# Fitting a nanobody to a DUF3846 domain-containing protein

The surface this nanobody covers on its target, a DUF3846 domain-containing protein, is mostly helical, with a small contribution from strand residues. All structures and binding effects described here are computed predictions, not experimental measurements.

Target sequence: MSNLFRAVTIDVDGNAEAVQWDTTTGTLTHLQQAVGGLVDLVALHEHVTMWVNDEGIVKGMPMNIVATSIARGFGFTHQPYFGTAVFTGGGDEEGETLGLSEQHVEALMNLARLAQLQLA

Starting nanobody: QVQLVESGGGLVQAGGSLRLSCTASGRISDGFIMAWFRQAPGKERDRVSAIQLLFGVTWYHDSVKGRFTISRDNAKNTVYLQMNSLKPEDTAVYYCAATDGINLFGDEDYDYWGQGTQVTVSS

Predicted structure:
Amino acid sequence: MSNLFRAVTIDVDGNAEAVQWDTTTGTLTHLQQAVGGLVDLVALHEHVTMWVNDEGIVKGMPMNIVATSIARGFGFTHQPYFGTAVFTGGGDEEGETLGLSEQHVEALMNLARLAQLQLA
Amino acid sequence: QVQLVESGGGLVQAGGSLRLSCTASGRISDGFIMAWFRQAPGKERDRVSAIQLLFGVTWYHDSVKGRFTISRDNAKNTVYLQMNSLKPEDTAVYYCAATDGINLFGDEDYDYWGQGTQVTVSS
Repeated sequence: MSNLFRAVTIDVDGNAEAVQWDTTTGTLTHLQQAVGGLVDLVALHEHVTMWVNDEGIVKGMPMNIVATSIARGFGFTHQPYFGTAVFTGGGDEEGETLGLSEQHVEALMNLARLAQLQLA
Repeated sequence: QVQLVESGGGLVQAGGSLRLSCTASGRISDGFIMAWFRQAPGKERDRVSAIQLLFGVTWYHDSVKGRFTISRDNAKNTVYLQMNSLKPEDTAVYYCAATDGINLFGDEDYDYWGQGTQVTVSS
């Protein structure tokens, strides 16, 4: 079995990218590299977690309009989100972060496109 | 391969309601977005509403928010557009469309299109 961990990154310019990580040594390093620092999470759905920089406002990161729009679609309407957003699966029974299924990657890529079209 | 068939269009007086249906024949991935577009004569085609099939997340054009509701019945491979408080400016051919996210711009961004159903709202 390959150890491929699927995620979707969305940068502050709205560029969505499906990525696959080698997480044999853990997921946290990849998340921190993608967001540019320590991470905070938002459990958007049972199978979808969004990760953002936990100090995005303090570090002056721009608002991520596409990621914020996606979060609103899941009912998270109370705050904006800043910096690059990373989307992964949910947690397993041990609390470990799971990768996205191919179906969930496709769904998130489509949500990102729809969010951009809605903002245009 | 997917074919989309719209139904439910017709003539209705201002303030009335219609419910459009779009049924997919063939298999649509749960990752797809399905959308309703409309085009009035002499105008460009506009996006009206969309729904992501797996998560049920929806979006609406500002001109229809609060009046139109998009929904899905995955068991029937069908999406619906409930149109309430209809206005003459809602008069258009309504198209169902579906996409897997390959193209990001205009009508070229959607892979499958229905034939359209006419909605006419009289004053």

Numbering is sequential along each chain and follows no antibody scheme. Each trial makes substitutions in the parent sequence, the best binder so far.

## The CDR loops and the helical face

Problem: Are D100Q and N103Q, both in CDR3, bad news for binding?

Solution: Yes, predicted binding suffers, and both are discarded. One removes a charge and the other lengthens an amide side chain. Neither design has a reliable modelled placement, so contacts cannot explain the drop.

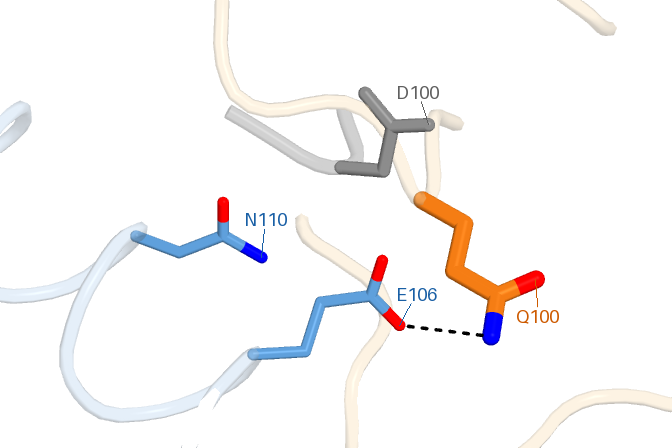
D100Q, with the old side chain gray, the new one orange, and target Glu106 and Asn110 blue. Only one of the repeated predictions is pictured each time, with dashes for its possible hydrogen bonds; a bond that most other predictions lack is treated as absent in the text.

Problem: Does the variant with G31S in CDR1 and L54E in CDR2 retain less affinity than the parent sequence?

Solution: No, it is predicted to hold more, and both substitutions carry forward. A well-defined pose appears. Binder Ser31 hydrogen-bonds to target Glu106, rests against Glu106 and Ala107, and makes a backbone hydrogen bond to Asn110. Binder Glu54 hydrogen-bonds to target Gln103 and His104 and lies against His104 and Ala107. These polar pairings plausibly orient the loops, though neither substitution can claim the credit alone.

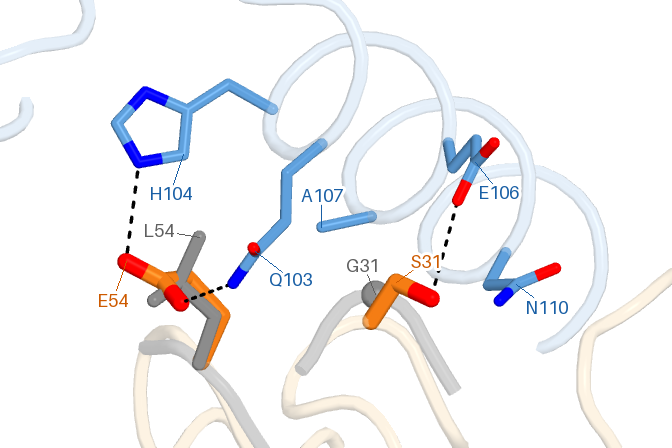
G31S and L54E with target Gln103, His104, Glu106, Ala107 and Asn110.

Problem: What happens to affinity when I33V enters CDR1 and V57A enters CDR2?

Solution: Predicted affinity falls, so the parent sequence stays. There, binder Ile33 contacts target Asn110 and Leu114, while binder Val57 meets target Gly73, Phe74 and Leu111. Shortening both leaves the pose uncertain, perhaps through lost hydrophobic packing at either position.

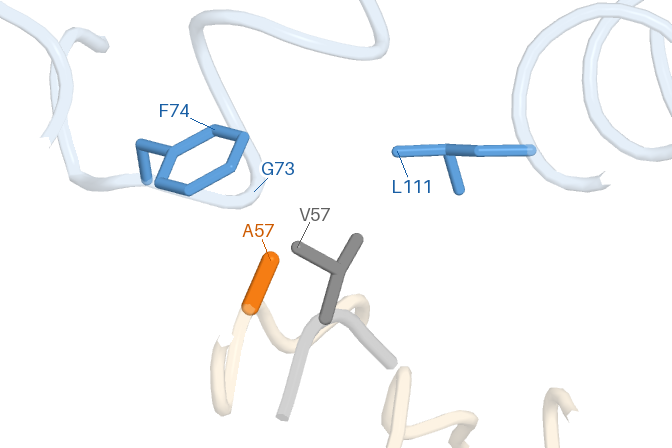
V57A beside target Gly73, Phe74 and Leu111.

Problem: Does F32S in CDR1 leave the nanobody a stronger or a weaker binder than the parent sequence?

Solution: Stronger, by prediction, and the substitution is kept. Both side chains only graze target Asn110, but the backbone hydrogen bond to that residue passes from binder Asp100 to Gly101. Binder Ile102 gains contact with target Glu106, while binder Phe55 loses target Leu111. Removing the ring may let CDR3 settle differently.

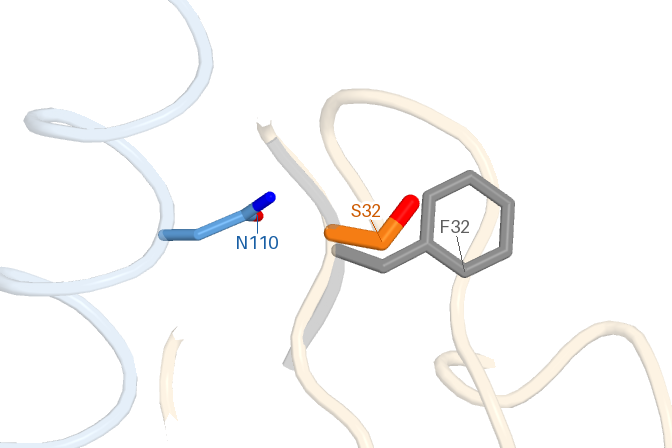
F32S near target Asn110.

Problem: Assume V57A is introduced with L104E in CDR3. Is binding predicted to drop?

Solution: No, it is predicted to rise, and both join the parent sequence. Binder Ala57 keeps valine's partners. Binder Leu104 only brushes target Arg113, and Glu104 makes no lasting contact, so it may simply suit solvent better. Binder Thr58 gains a backbone-to-backbone hydrogen bond with target Gly73, and binder Arg47 and Phe55 reach target Leu114 and Leu108, respectively. Alanine thus looks tolerable at 57, casting suspicion on I33V in the earlier pair without proving it responsible.

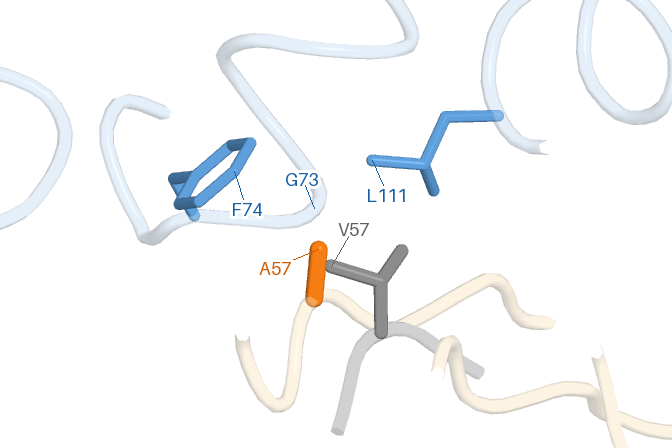
V57A with target Gly73, Phe74 and Leu111.

## CDR3 near target Glu106 and Arg113

Problem: Is it true that T99I would leave binding unaffected?

Solution: No, modelled binding rises, and T99I is retained. Binder Thr99 scarcely reaches target Asn110, whereas Ile99 leans on target Arg113, whose long hydrocarbon stem probably suits a nonpolar neighbour. Binder Ile33 adds target Leu111. Framework Arg47 trades contact with target Leu114 for hydrogen bonds to Gln118 and the Leu117 backbone, while binder Trp59 loses its Leu114 contact and Gln118 hydrogen bond.

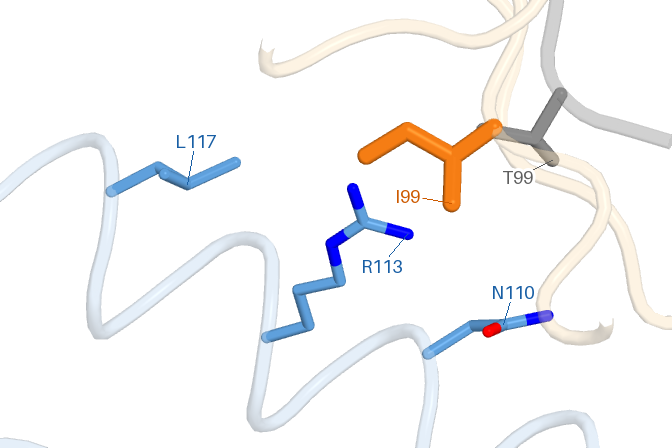
T99I with target Asn110, Arg113 and Leu117.

Problem: Does G101D spell trouble for binding?

Solution: Yes, predicted binding suffers, so glycine stays. Binder Gly101 skims target Glu106 and Asn110; aspartate puts a negative charge beside Glu106, probably causing repulsion. Binder Ile102 gains target Asn110 and Arg113, but binder Ile33 loses Leu111 and framework Arg47 loses its hydrogen bonds.

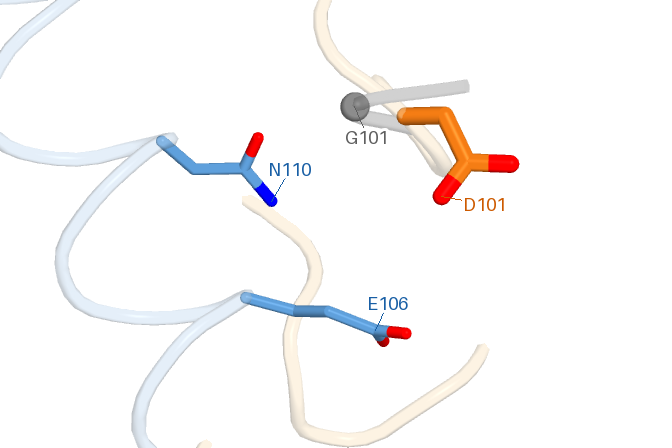
G101D beside target Glu106 and Asn110.

Problem: Does the N103D variant hold less affinity than the parent sequence?

Solution: No, its predicted affinity is about the same, and it is not adopted. Neither side chain steadily touches the target, which may explain why a negative charge is tolerated here. Binder Arg47 loses its hydrogen bond to target Gln118 at little apparent cost.

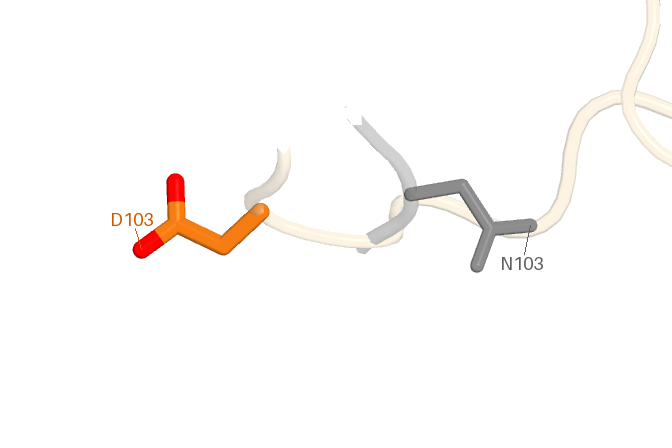
N103D, with the old binder overlaid on the new pose and no target residue near enough to draw.

## Loop contacts from target Phe74 to Gln118

Problem: What happens to affinity with F55L in CDR2 and I99L in CDR3?

Solution: Computed affinity holds roughly steady, and the parent sequence stands. Binder Phe55 nestles among target His45, Val48, Phe74, His104, Ala107 and Leu108; leucine keeps all but Leu108. Binder Leu99 still meets target Arg113, and binder Trp59 replaces Arg47 in hydrogen-bonding to target Gln118. Similar hydrophobic side chains seem to do similar work.

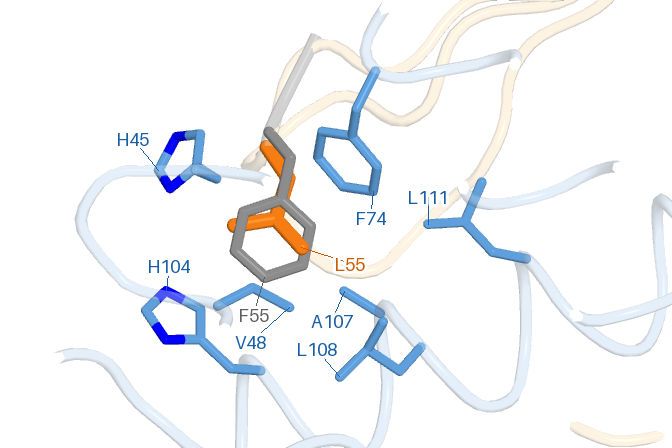
F55L among target His45, Val48, Phe74, His104, Ala107, Leu108 and Leu111.

Problem: With F55I in CDR2 and F105E in CDR3, does the nanobody hold the target more tightly or less tightly than the parent sequence does?

Solution: Less tightly, as modelled, and neither substitution is kept. Of phenylalanine's target partners, binder Ile55 retains only His45 and Phe74. Binder position 105 has no persistent contact before or after, while Ile99 gains target Asn110. Isoleucine branches close to the backbone and may fill the pocket poorly, though F105E could also contribute.

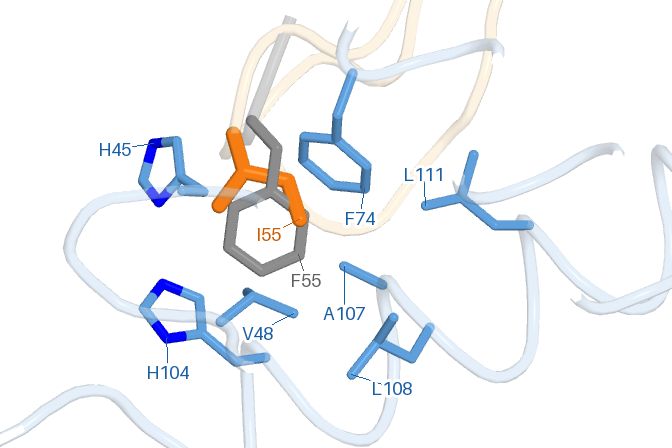
F55I among target His45, Val48, Phe74, His104, Ala107, Leu108 and Leu111.

Problem: Suppose D30R enters CDR1 and W59R enters CDR2. Is binding expected to drop?

Solution: Yes, it is expected to drop sharply, and both are discarded. In the parent sequence, Asp30 lightly touches target Gln103 and Trp59 lies against target Gln118. With two arginines, no dependable pose remains. The lost aromatic surface or the added positive charge could be responsible.

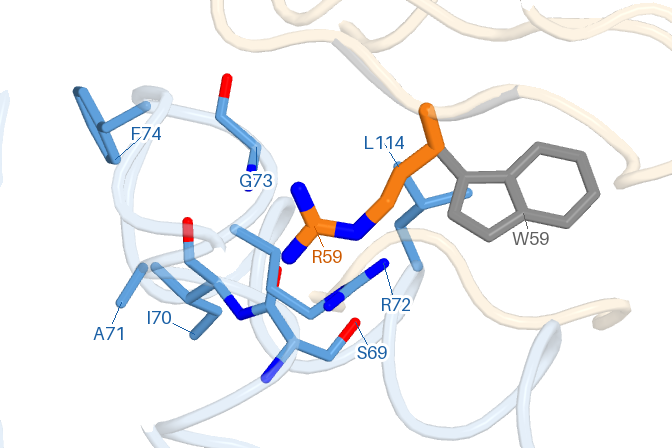
W59R overlaid on the earlier design's pose, with target Ser69 through Phe74 and Leu114.

Problem: Would I33R in CDR1 with D109I in CDR3 leave binding unaffected?

Solution: No, predicted binding falls steeply, so the parent sequence stays. Its Ile33 sits against target Asn110, Leu111 and Leu114, and its Asp109 contacts target Leu117 and makes a backbone hydrogen bond to Arg113. The variant cannot be placed reliably. A long, charged arginine probably fits badly against the leucines, but its effect is inseparable from that of D109I.

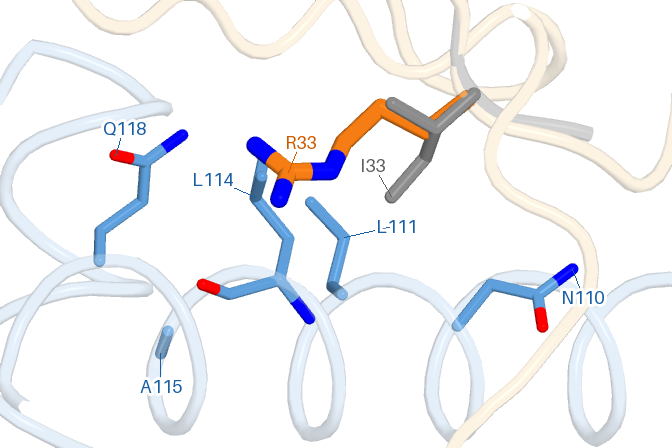
I33R overlaid on the earlier design's pose, with target Asn110, Leu111, Leu114, Ala115 and Gln118.

## The polar edge beside CDR1 and CDR3

Problem: Is S31W bad news for binding?

Solution: Yes, predicted binding suffers greatly, and serine stays. Tryptophan keeps the contacts with target Glu106 and Ala107 and the backbone hydrogen bond to Asn110, and adds Gln103, but forfeits serine's hydrogen bond to Glu106. Binder Ile33, Arg47 and Ile99 also lose links to target Leu111, Gln118 and Arg113, respectively, suggesting that the bulky ring shifts the wider interface.

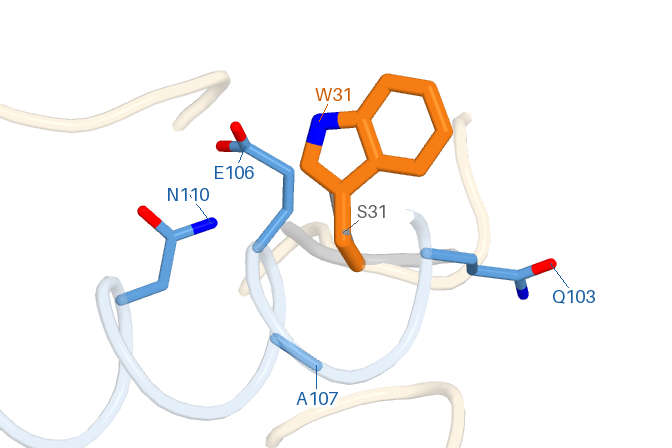
S31W with target Gln103, Glu106, Ala107 and Asn110.

Problem: Does a variant with T58I in CDR2 and G101V in CDR3 retain less affinity?

Solution: Yes, it is predicted to retain less, and neither carries forward. Binder position 58 keeps its backbone hydrogen bond with target Gly73. Binder Val101 presses against target Glu106, which glycine only skims, and binder Arg47 loses its bond to the target's Leu117 backbone. Together with G101D, this suggests that position 101 benefits from glycine's smallness or flexibility, although T58I may share the blame.

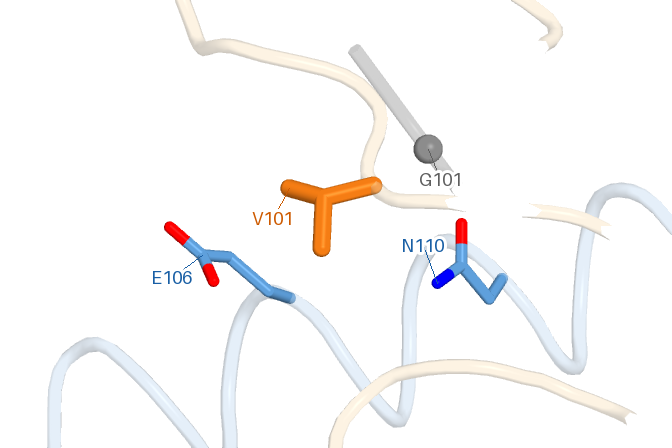
G101V beside target Glu106 and Asn110.

Problem: What happens to affinity when F105L is introduced into CDR3?

Solution: Predicted affinity stays about level, and the parent sequence is unchanged. Neither side chain holds a target contact, and binder Arg47's lost hydrogen bond to target Gln118 again seems dispensable.

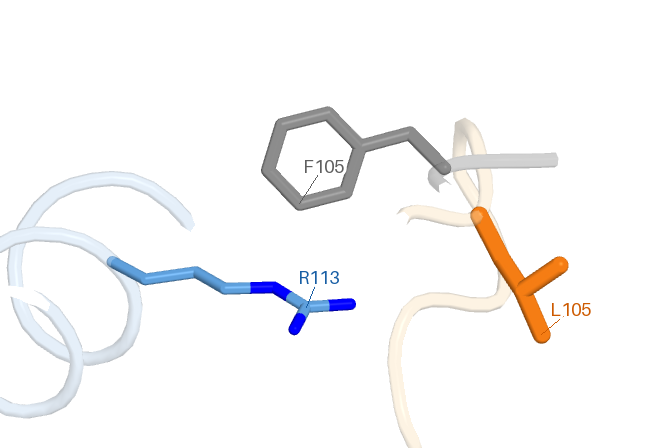
F105L with target Arg113.

## The whole interface

The best design carries G31S, F32S, L54E, V57A, T99I and L104E. It is predicted to bind far better than the starting nanobody, with a confidently modelled interface.

Final sequence: QVQLVESGGGLVQAGGSLRLSCTASGRISDSSIMAWFRQAPGKERDRVSAIQLEFGATWYHDSVKGRFTISRDNAKNTVYLQMNSLKPEDTAVYYCAAIDGINEFGDEDYDYWGQGTQVTVSS

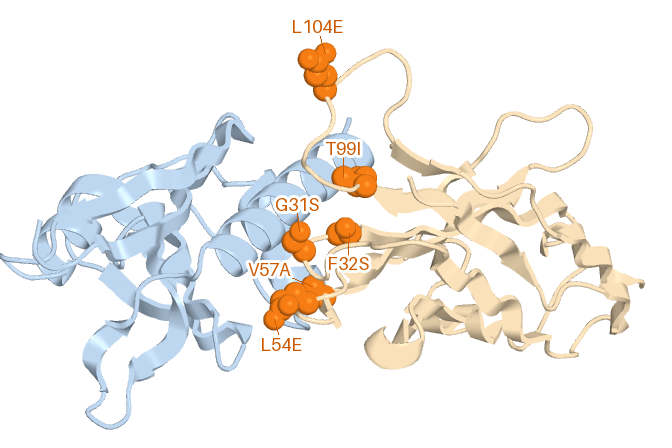
The final complex, with the target pale blue, the binder pale orange, and side chains that differ from the start as orange spheres.

The predictions favor a hydrophobic centre with polar edges. In the centre, binder Ile33 covers target Leu111 and Leu114, phenylalanine or leucine at 55 fills the pocket around target Phe74, and a small Ala57 sits beside the backbone bond to target Gly73. At the edges, small, polar Ser31 pairs with target Glu106, and Glu54 with target Gln103 and His104. Isoleucine or leucine at 99 suits target Arg113, while binder Arg47, Trp59 and Asp109 cover target Leu117 and Gln118.

The predictions also favor serine over phenylalanine at binder position 32, and argue against bulk at 31 and negative charge at 101. Less certainly, because the evidence comes from paired substitutions, they disfavor valine or arginine at 33, isoleucine at 55 or 109, arginine at 30 or 59, and valine at 101.